Scientist: The target is a LUD domain-containing protein from Gammaproteobacteria, possibly just one domain of it: MRLKMTSSQRWLSTQSLNNTLLQVIDNPIPWSENHEFINSLKSQSKLAKWENADRKITSCSLNTLKSSADNVLNDGFSGIDLRRIGALGAIEREVAKKLQPKPGTRIALVTKIKDQSVKIAALEARNMTLTHFIRELQSIAENAILSSGSKVSVVRHKRNLAVVHAKLSACGENSLVVITELSNGE

The starting minibinder is: GRRIIEVTIINGDGGSISAPVVIDDDDPDADRIRRLLRRLRRLQRRLRRLQRRHRRRPDPTTDEAWDYIPAAQALRIQMRRIATELIIIGLLQ

This is the structural model for those sequences.
Amino acid sequence: MRLKMTSSQRWLSTQSLNNTLLQVIDNPIPWSENHEFINSLKSQSKLAKWENADRKITSCSLNTLKSSADNVLNDGFSGIDLRRIGALGAIEREVAKKLQPKPGTRIALVTKIKDQSVKIAALEARNMTLTHFIRELQSIAENAILSSGSKVSVVRHKRNLAVVHAKLSACGENSLVVITELSNGE
Amino acid sequence: GRRIIEVTIINGDGGSISAPVVIDDDDPDADRIRRLLRRLRRLQRRLRRLQRRHRRRPDPTTDEAWDYIPAAQALRIQMRRIATELIIIGLLQ
């Protein structure tokens, strides 16, 4: 059962909500683990239902929040909605920072990755060259075997070639690039 | 809108490297990250098509069977290079 609120109590709640959203935009860190509040920012309706007794913020319908904001704020409910989106964005940026290594470690990792990438590129180029040479040697061997006139030698060559081909085809299949969606905040 | 992805490179010995990458419409790098992701998805599709075609052509005496090996290797190299660039971007954010 909800107590009937005066217009001034409703207007003060809406002002406090607006001030809270501005505080979150300015400093999202204290809010970044408040999952109830973060969930309330995800839609206009959820924001209207969010309450905080310490800040004298009370739950209401979305229509009541819209009407109250239009009466109390110069930019009305559109302003509240922009601040909701901004507050959610600010929090999401802080969460992303927590997923990253510290700055000194990040620079060291970048340097190591760049150094290793140079070595890997050289090895990749050599592997491509060796692959082409293996194909050339296979062609030379096949021509020699076909010129022999021996059906037994041809069958044996095809069998041996299938083994070599299978081994080369398997190279690199266990090297993967994976993209995982962690957050998609719309 | 704002997206967070994790880019991971898994190597053949089971080791891996990964980093989160933030895609924020207000960030000047957002368009570059999106372009890299589109290129990576295109390469992934090309590799999958090549792999399906290879399974339909098992005869190792044909040029098509042997063309698969360097073609697949080149696609995996390009994919690794793009993923590495994305990881560096994420580490420097």
């Amino acid at each position: 059962m909800r107590l009937k609120m005066t217009s001034s109590q409703r207007w003060l709640s809406t002002q406090s909500l607006n001030n809270t959203l501005l505080q979150v935009i300015d400093n999202p860190i204290p809010w970044s683990e408040n999952h109830e509040f973060i969930n309330s920012l995800k839609s206009q309706s959820k924001l209207a239902k969010w309450e905080n007794a310490d800040r004298k913020i009370t739950s209401c319908s979305l229509n009541t929040l819209k009407s109250s904001a239009d009466n109390v704020l110069n930019d009305g409910f559109s302003g509240i909605d922009l601040r909701r989106i901004g507050a959610l964005g600010a929090i999401e940026r802080e969460v992303a920072k927590k997923l990253q290594p510290k700055p000194g470690t990040r620079i060291a990792l970048v340097t190591k990755i760049k150094d290793q990438s140079v070595k890997i590129a050289a090895l990749e180029a050599r592997n491509m060259t060796l692959t082409h040479f293996i194909r050339e040697l296979q062609s030379i061997a096949e021509n020699a075997i076909l010129s022999s006139g021996s059906k037994v030698s041809v069958v044996r060559h095809k069998r041996n070639l299938a083994v070599v081909h299978a081994k080369l085809s398997a190279c690199g299949e266990n090297s993967l690039v994976v993209i995982t969606e962690l957050s998609n905040g719309e | 809108g704002r997206r967070i992805i994790e880019v991971t490179i898994i190597n053949g010995d089971g080791g891996s490297i990964s980093a989160p990458v933030v895609i924020d419409d207000d960030d000047p790098d957002a368009d570059r990250i999106r372009r890299l992701l589109r290129r990576l998805r295109r390469l992934q599709r090309r590799l999958r098509r090549l792999q399906r075609r290879h399974r339909r052509r098992p005869d190792p005496t044909t040029d098509e069977a042997w063309d698969y090996i360097p073609a697949a290797q080149a696609l995996r190299i390009q994919m690794r290079r793009i993923a590495t660039e994305l990881i560096i971007i994420g580490l420097l954010q």

Colleague: None of these binders has been made or tested; the structures and binding effects are all predictions.

Scientist: The first round is A65M+I77A. Binder A65 touches the target's H165 and hydrogen-bonds to it through the backbone, while I77 rests against the target's E124 and M128. Is the predicted binding weaker or stronger?

Colleague: Much weaker, with no reliable model of the complex. Methionine may crowd H165, or alanine may leave a gap beside M128. The starting design remains our template, the best so far.

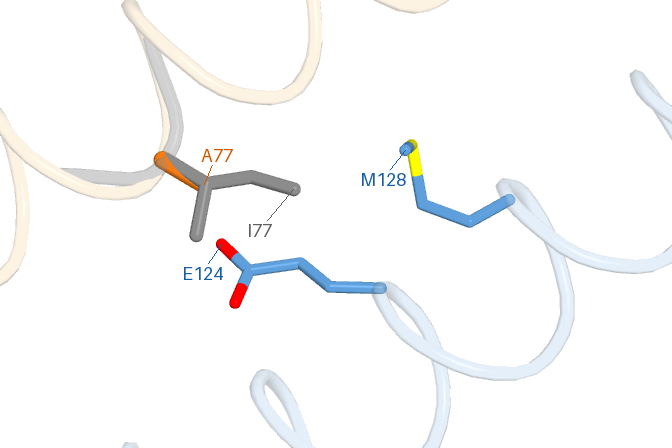
I77A overlaid on the earlier pose near target E124 and M128, with the old side chain gray, the new one orange and target residues blue. The close-ups each come from a single predicted structure, whose polar contacts are dashed; the text goes by what most predictions agree on, which may be fewer bonds.

Scientist: Next is A65V+L91F. Binder A65 sits against target H165; L91 touches the target's P101 and V110, with a backbone hydrogen bond to R106. Does this variant retain less predicted affinity than the template?

Colleague: Yes, far less, and its placement is again uncertain. Both failed variants enlarge A65, which suggests a tight spot, though neither isolates that replacement.

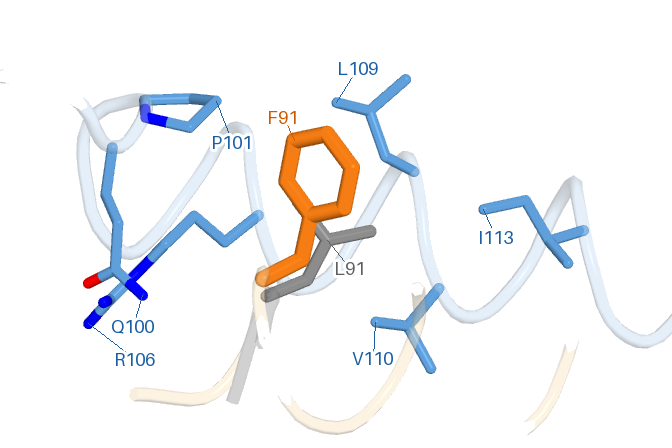
L91F overlaid on the earlier pose among target P101, R106, V110 and I113.

Scientist: Binder I10 pairs its backbone with target L176 and leans on it. P70 touches the target's T131 and H132. If the template acquires I10T+P70F, which way would modelled binding move?

Colleague: Upward, most likely. T10 keeps the backbone pairing but gives up the packing. F70 holds proline's partners and adds the target's M128 and R135. The ring plausibly covers more of that helix, and removing proline may steady the binder's own. Credit can't be divided, but both replacements enter the template.

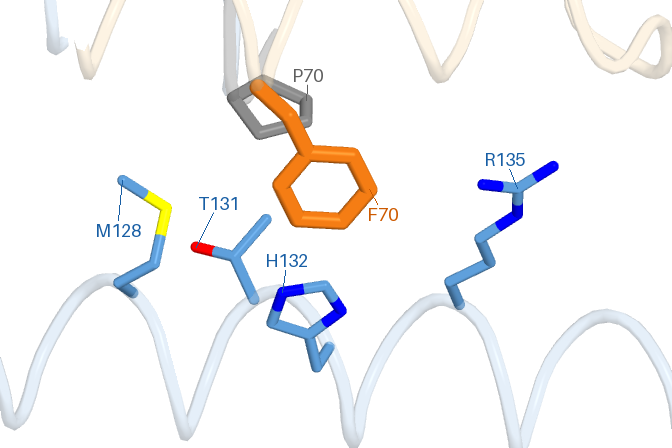
P70F beside target M128, T131, H132 and R135.

Scientist: Now P60R+F70Y. Binder P60 lies against the target's L161, A162 and H165, and F70 has the contacts you just described. Weaker or stronger in the prediction?

Colleague: Neither, so the template stays. R60 finds no lasting partner, and Y70 keeps only target T131 and R135. Either aromatic ring seems acceptable, and P60's contacts look dispensable.

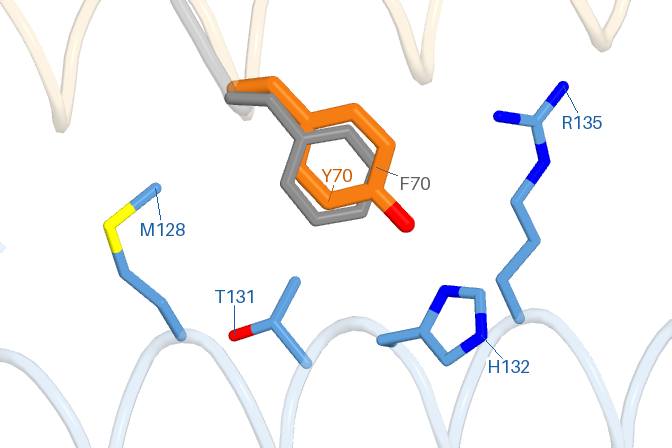
F70Y with target M128, T131, H132 and R135.

Scientist: Binder T8 pairs with the backbone of target V178, and I88 touches the target's I113 and K114. Does T8N+I88L retain less computed affinity?

Colleague: No, about the same, and it isn't kept. N8 preserves the pairing, which needs only backbone atoms. L88 adds target V110, but one aliphatic side chain appears to serve as well as the other.

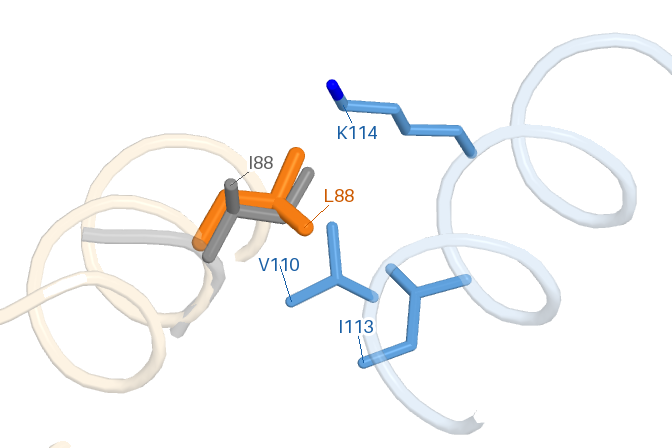
I88L near target V110, I113 and K114.

Scientist: Suppose the template takes E6R+M79I. Binder E6 pairs with target T180 and touches L182, while M79 meets target V177. Where would predicted binding go?

Colleague: Probably nowhere, so neither is adopted. Both new residues keep those contacts. With no salt bridge to the target at position 6, its charge apparently matters little.

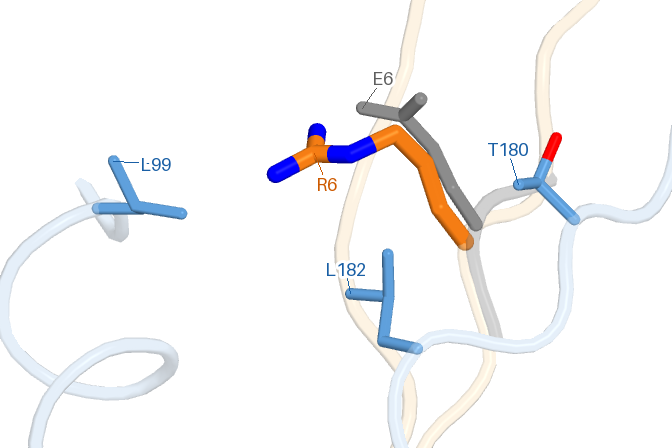
E6R alongside target L99, T180 and L182.

Scientist: Then R3L+I87L. Binder R3 forms a salt bridge with target E181 and touches N184; I87 only grazes target I113. Is the modelled binding weaker or stronger?

Colleague: Neither, and the template stands. L3 just brushes the target's E181 and S183, and L87 has no consistent contact. The salt bridge seems expendable, perhaps because water competes for those charges.

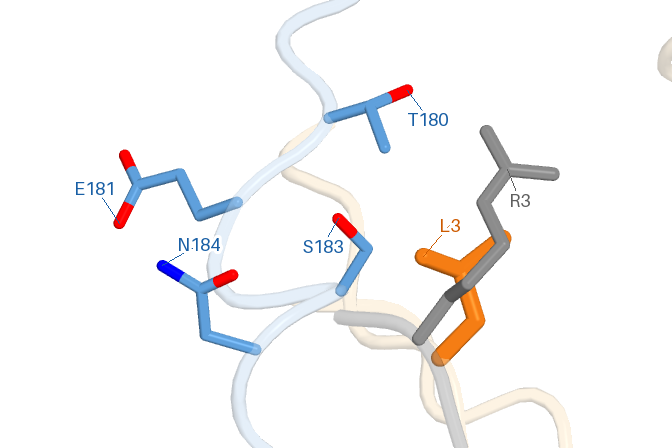
R3L near target E181, S183 and N184.

Scientist: What about R2M+L91F? Binder R2 lies against the target's similarly charged R93 and pairs with G185. L91 has its contacts with target P101, V110 and R106. Is less affinity predicted?

Colleague: No, it's about level, and we keep the template. M2 holds both contacts without the charge repulsion. F91 loses the bond to target R106 but adds L109 and I113. That hydrophobic patch can evidently take a ring, which points toward A65V in round two, although the template has changed since.

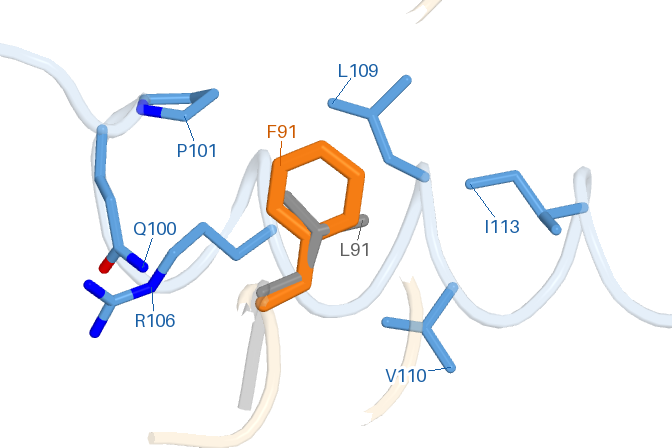
L91F among target P101, L109, V110 and I113.

Scientist: Binder W66 nestles against the target's I134, R135 and L168, with F70 a helical turn away on M128 through R135. Which way would W66D+F70Q move computed binding?

Colleague: Sharply downward, with no trustworthy bound arrangement. Small polar groups probably can't replace the broad surfaces these rings bury, and aspartate would put a charge beside hydrophobic residues. Either replacement could be responsible.

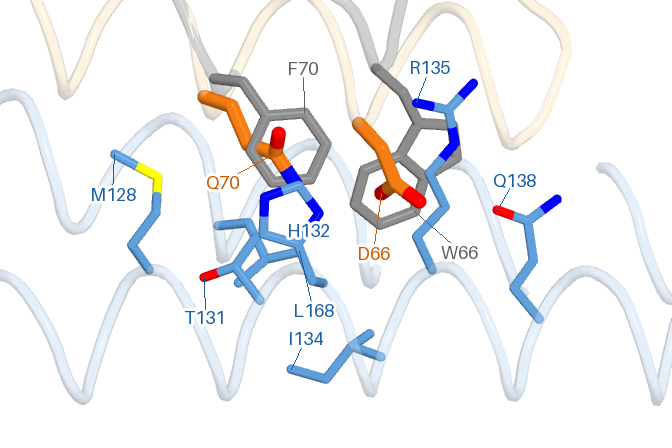
W66D+F70Q overlaid on the earlier pose near target M128, T131, I134, R135 and L168.

Scientist: Next, I4L+R80Y. Binder I4 touches the target's A96 and L182 and pairs with L182 and S183. R80 hydrogen-bonds to target S117, lies along I120 and forms a salt bridge with E124. Weaker or stronger, as predicted?

Colleague: Weaker, so it is set aside. L4 keeps the pairing but loses target A96. Y80 turns to the target's S175 and V177, abandoning all of arginine's partners. Losing that polar network is a plausible cost, though L4 may contribute.

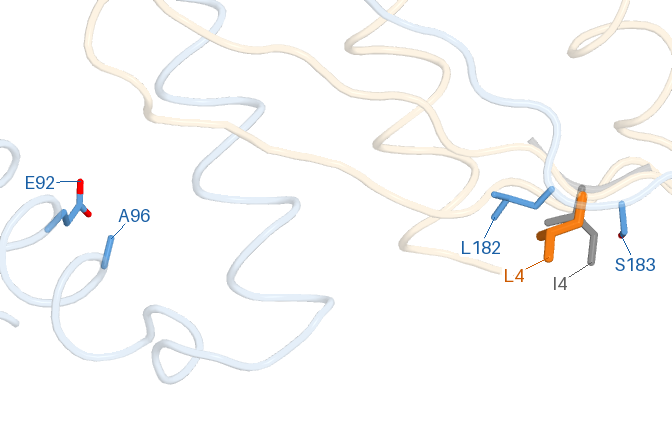
I4L beside target A96, L182 and S183.

Scientist: Binder T8 pairs with target V178, and I17 touches target I113. Does T8Y+I17V retain less modelled affinity?

Colleague: No, much the same, leaving the template unchanged. Both contacts survive. Position 8 has now taken threonine, asparagine and tyrosine, as fits a role played by the backbone.

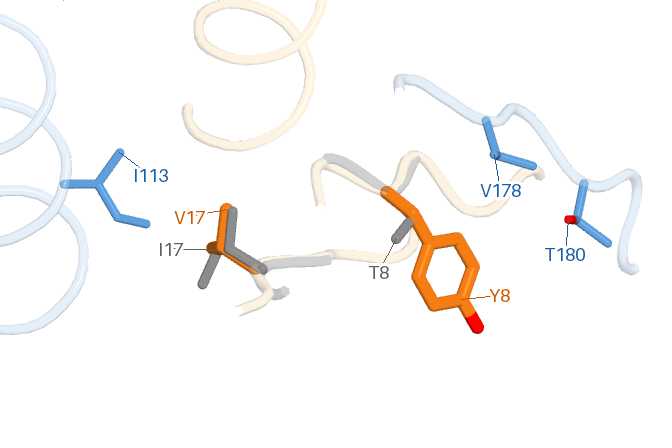
T8Y+I17V with target I113, V178 and T180.

Scientist: Imagine A65Y+I87V, with binder A65 still against target H165 and I87 skimming target I113. Which direction would binding be expected to take?

Colleague: Downward, most likely, so it isn't kept. Y65 still touches and hydrogen-bonds to H165, and V87 remains marginal. However, binder W66 loses target I134. Bulk at 65 may disturb its neighbour, and every variant enlarging this alanine has fared worse.

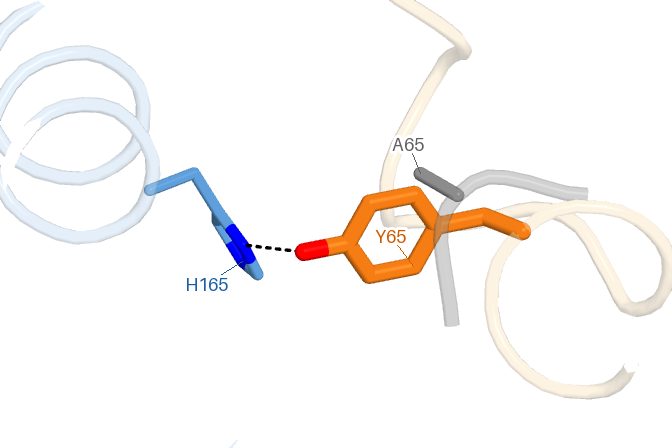
A65Y next to target H165.

Scientist: Now E6D+R80W. Binder E6 meets the target's T180 and L182, and R80 engages S117, I120 and E124. Is the prediction weaker or stronger?

Colleague: Weaker, and the template holds. D6 keeps its contacts, whereas W80 only brushes the target's E124 and V177. Both aromatic replacements at 80 accompany a decline, suggesting that this site prefers arginine's reach and charge.

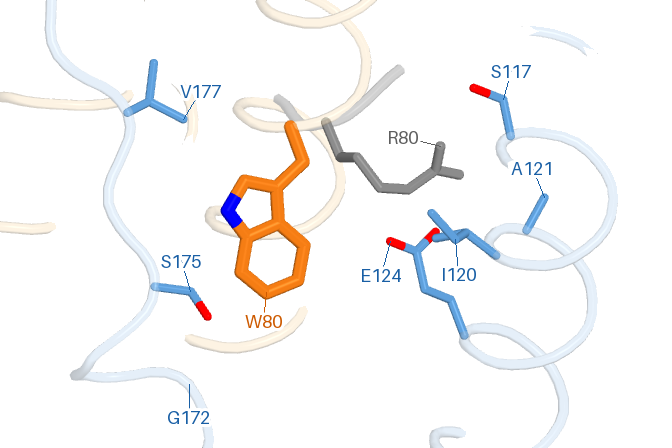
R80W near target S117, I120, E124 and V177.

Scientist: Binder P60 touches the target's L161, A162 and H165, and F70 covers M128, T131, H132 and R135. Does P60V+F70P retain less predicted affinity?

Colleague: Yes, far less, without a dependable pose. Restoring proline removes the ring and may strain the helix. Yet the starting design docks with P70, so P60V or the combination may share the blame.

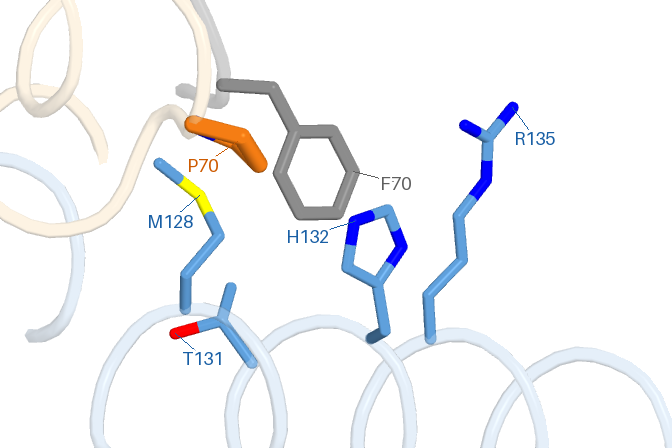
F70P overlaid on the earlier pose beside target M128, T131, H132 and R135.

Scientist: Binder I9 lightly touches the target's L176 and V177, and Q44 hydrogen-bonds to the backbone of V177. With I9E+Q44L, where would computed binding move?

Colleague: Upward, most likely, and both join the template. E9 only grazes L176, and L44 has no stable target contact. Elsewhere, binder W66 gains a hydrogen bond to target H165, but it also does so in variants that don't improve. The contacts don't explain this gain.

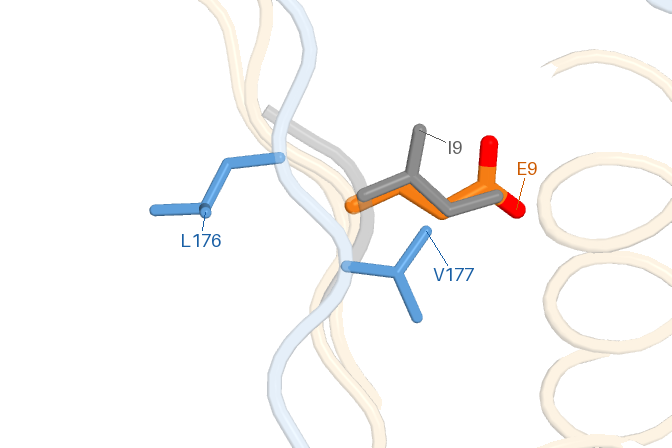
I9E near target L176 and V177.

Scientist: Then V7N+I77V. Binder V7 makes only slight contact with target V178, and I77 rests on target E124. Weaker or stronger in the model?

Colleague: Much weaker. V77 still touches E124, but N7 has no steady partner and the binder shifts, with R2 and R3 losing contacts to the target's G185, E181 and N184. Asparagine may destabilize the binder's strand, or the smaller valine may support its helix less well.

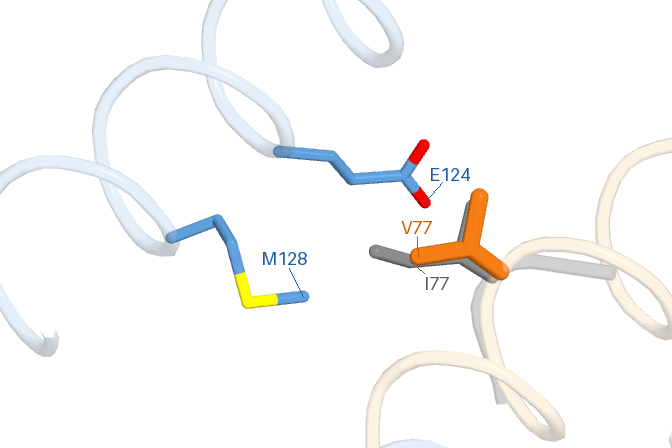
I77V beside target E124 and M128.

Scientist: Which design comes out best overall?

Colleague: The one carrying I9E+I10T+Q44L+P70F, predicted to bind far better than the start, with a confidently modelled interface: GRRIIEVTETNGDGGSISAPVVIDDDDPDADRIRRLLRRLRRLLRRLRRLQRRHRRRPDPTTDEAWDYIFAAQALRIQMRRIATELIIIGLLQ

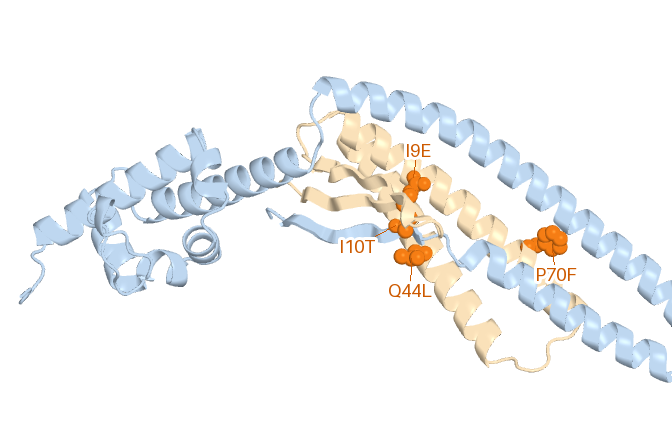
The whole final complex, with the target pale blue, the binder pale orange and side chains that differ from the start as orange spheres.

Scientist: So what does this target want from a binder?

Colleague: The predictions favor a strand that pairs with the target's stretch from L176 to S183, using the backbone at binder positions 4, 6, 8 and 10. Side chains at 6 and 8 can vary widely. Alongside it, they favor a helix with tryptophan at 66 against target I134, R135, H165 and L168, and phenylalanine or tyrosine at 70 against T131 and R135. Binder position 65 seems best kept small, and 80 suits an arginine reaching target S117 and E124. Hydrophobic side chains at binder 88 and 91 cover the target's patch around V110 and I113, with some freedom of shape.

The changes to avoid appear to be bulk at binder 65, aromatics at 80, losing the rings at 66 and 70, shrinking I77 and making V7 polar. Every replacement comes paired with another, so these preferences remain inferences.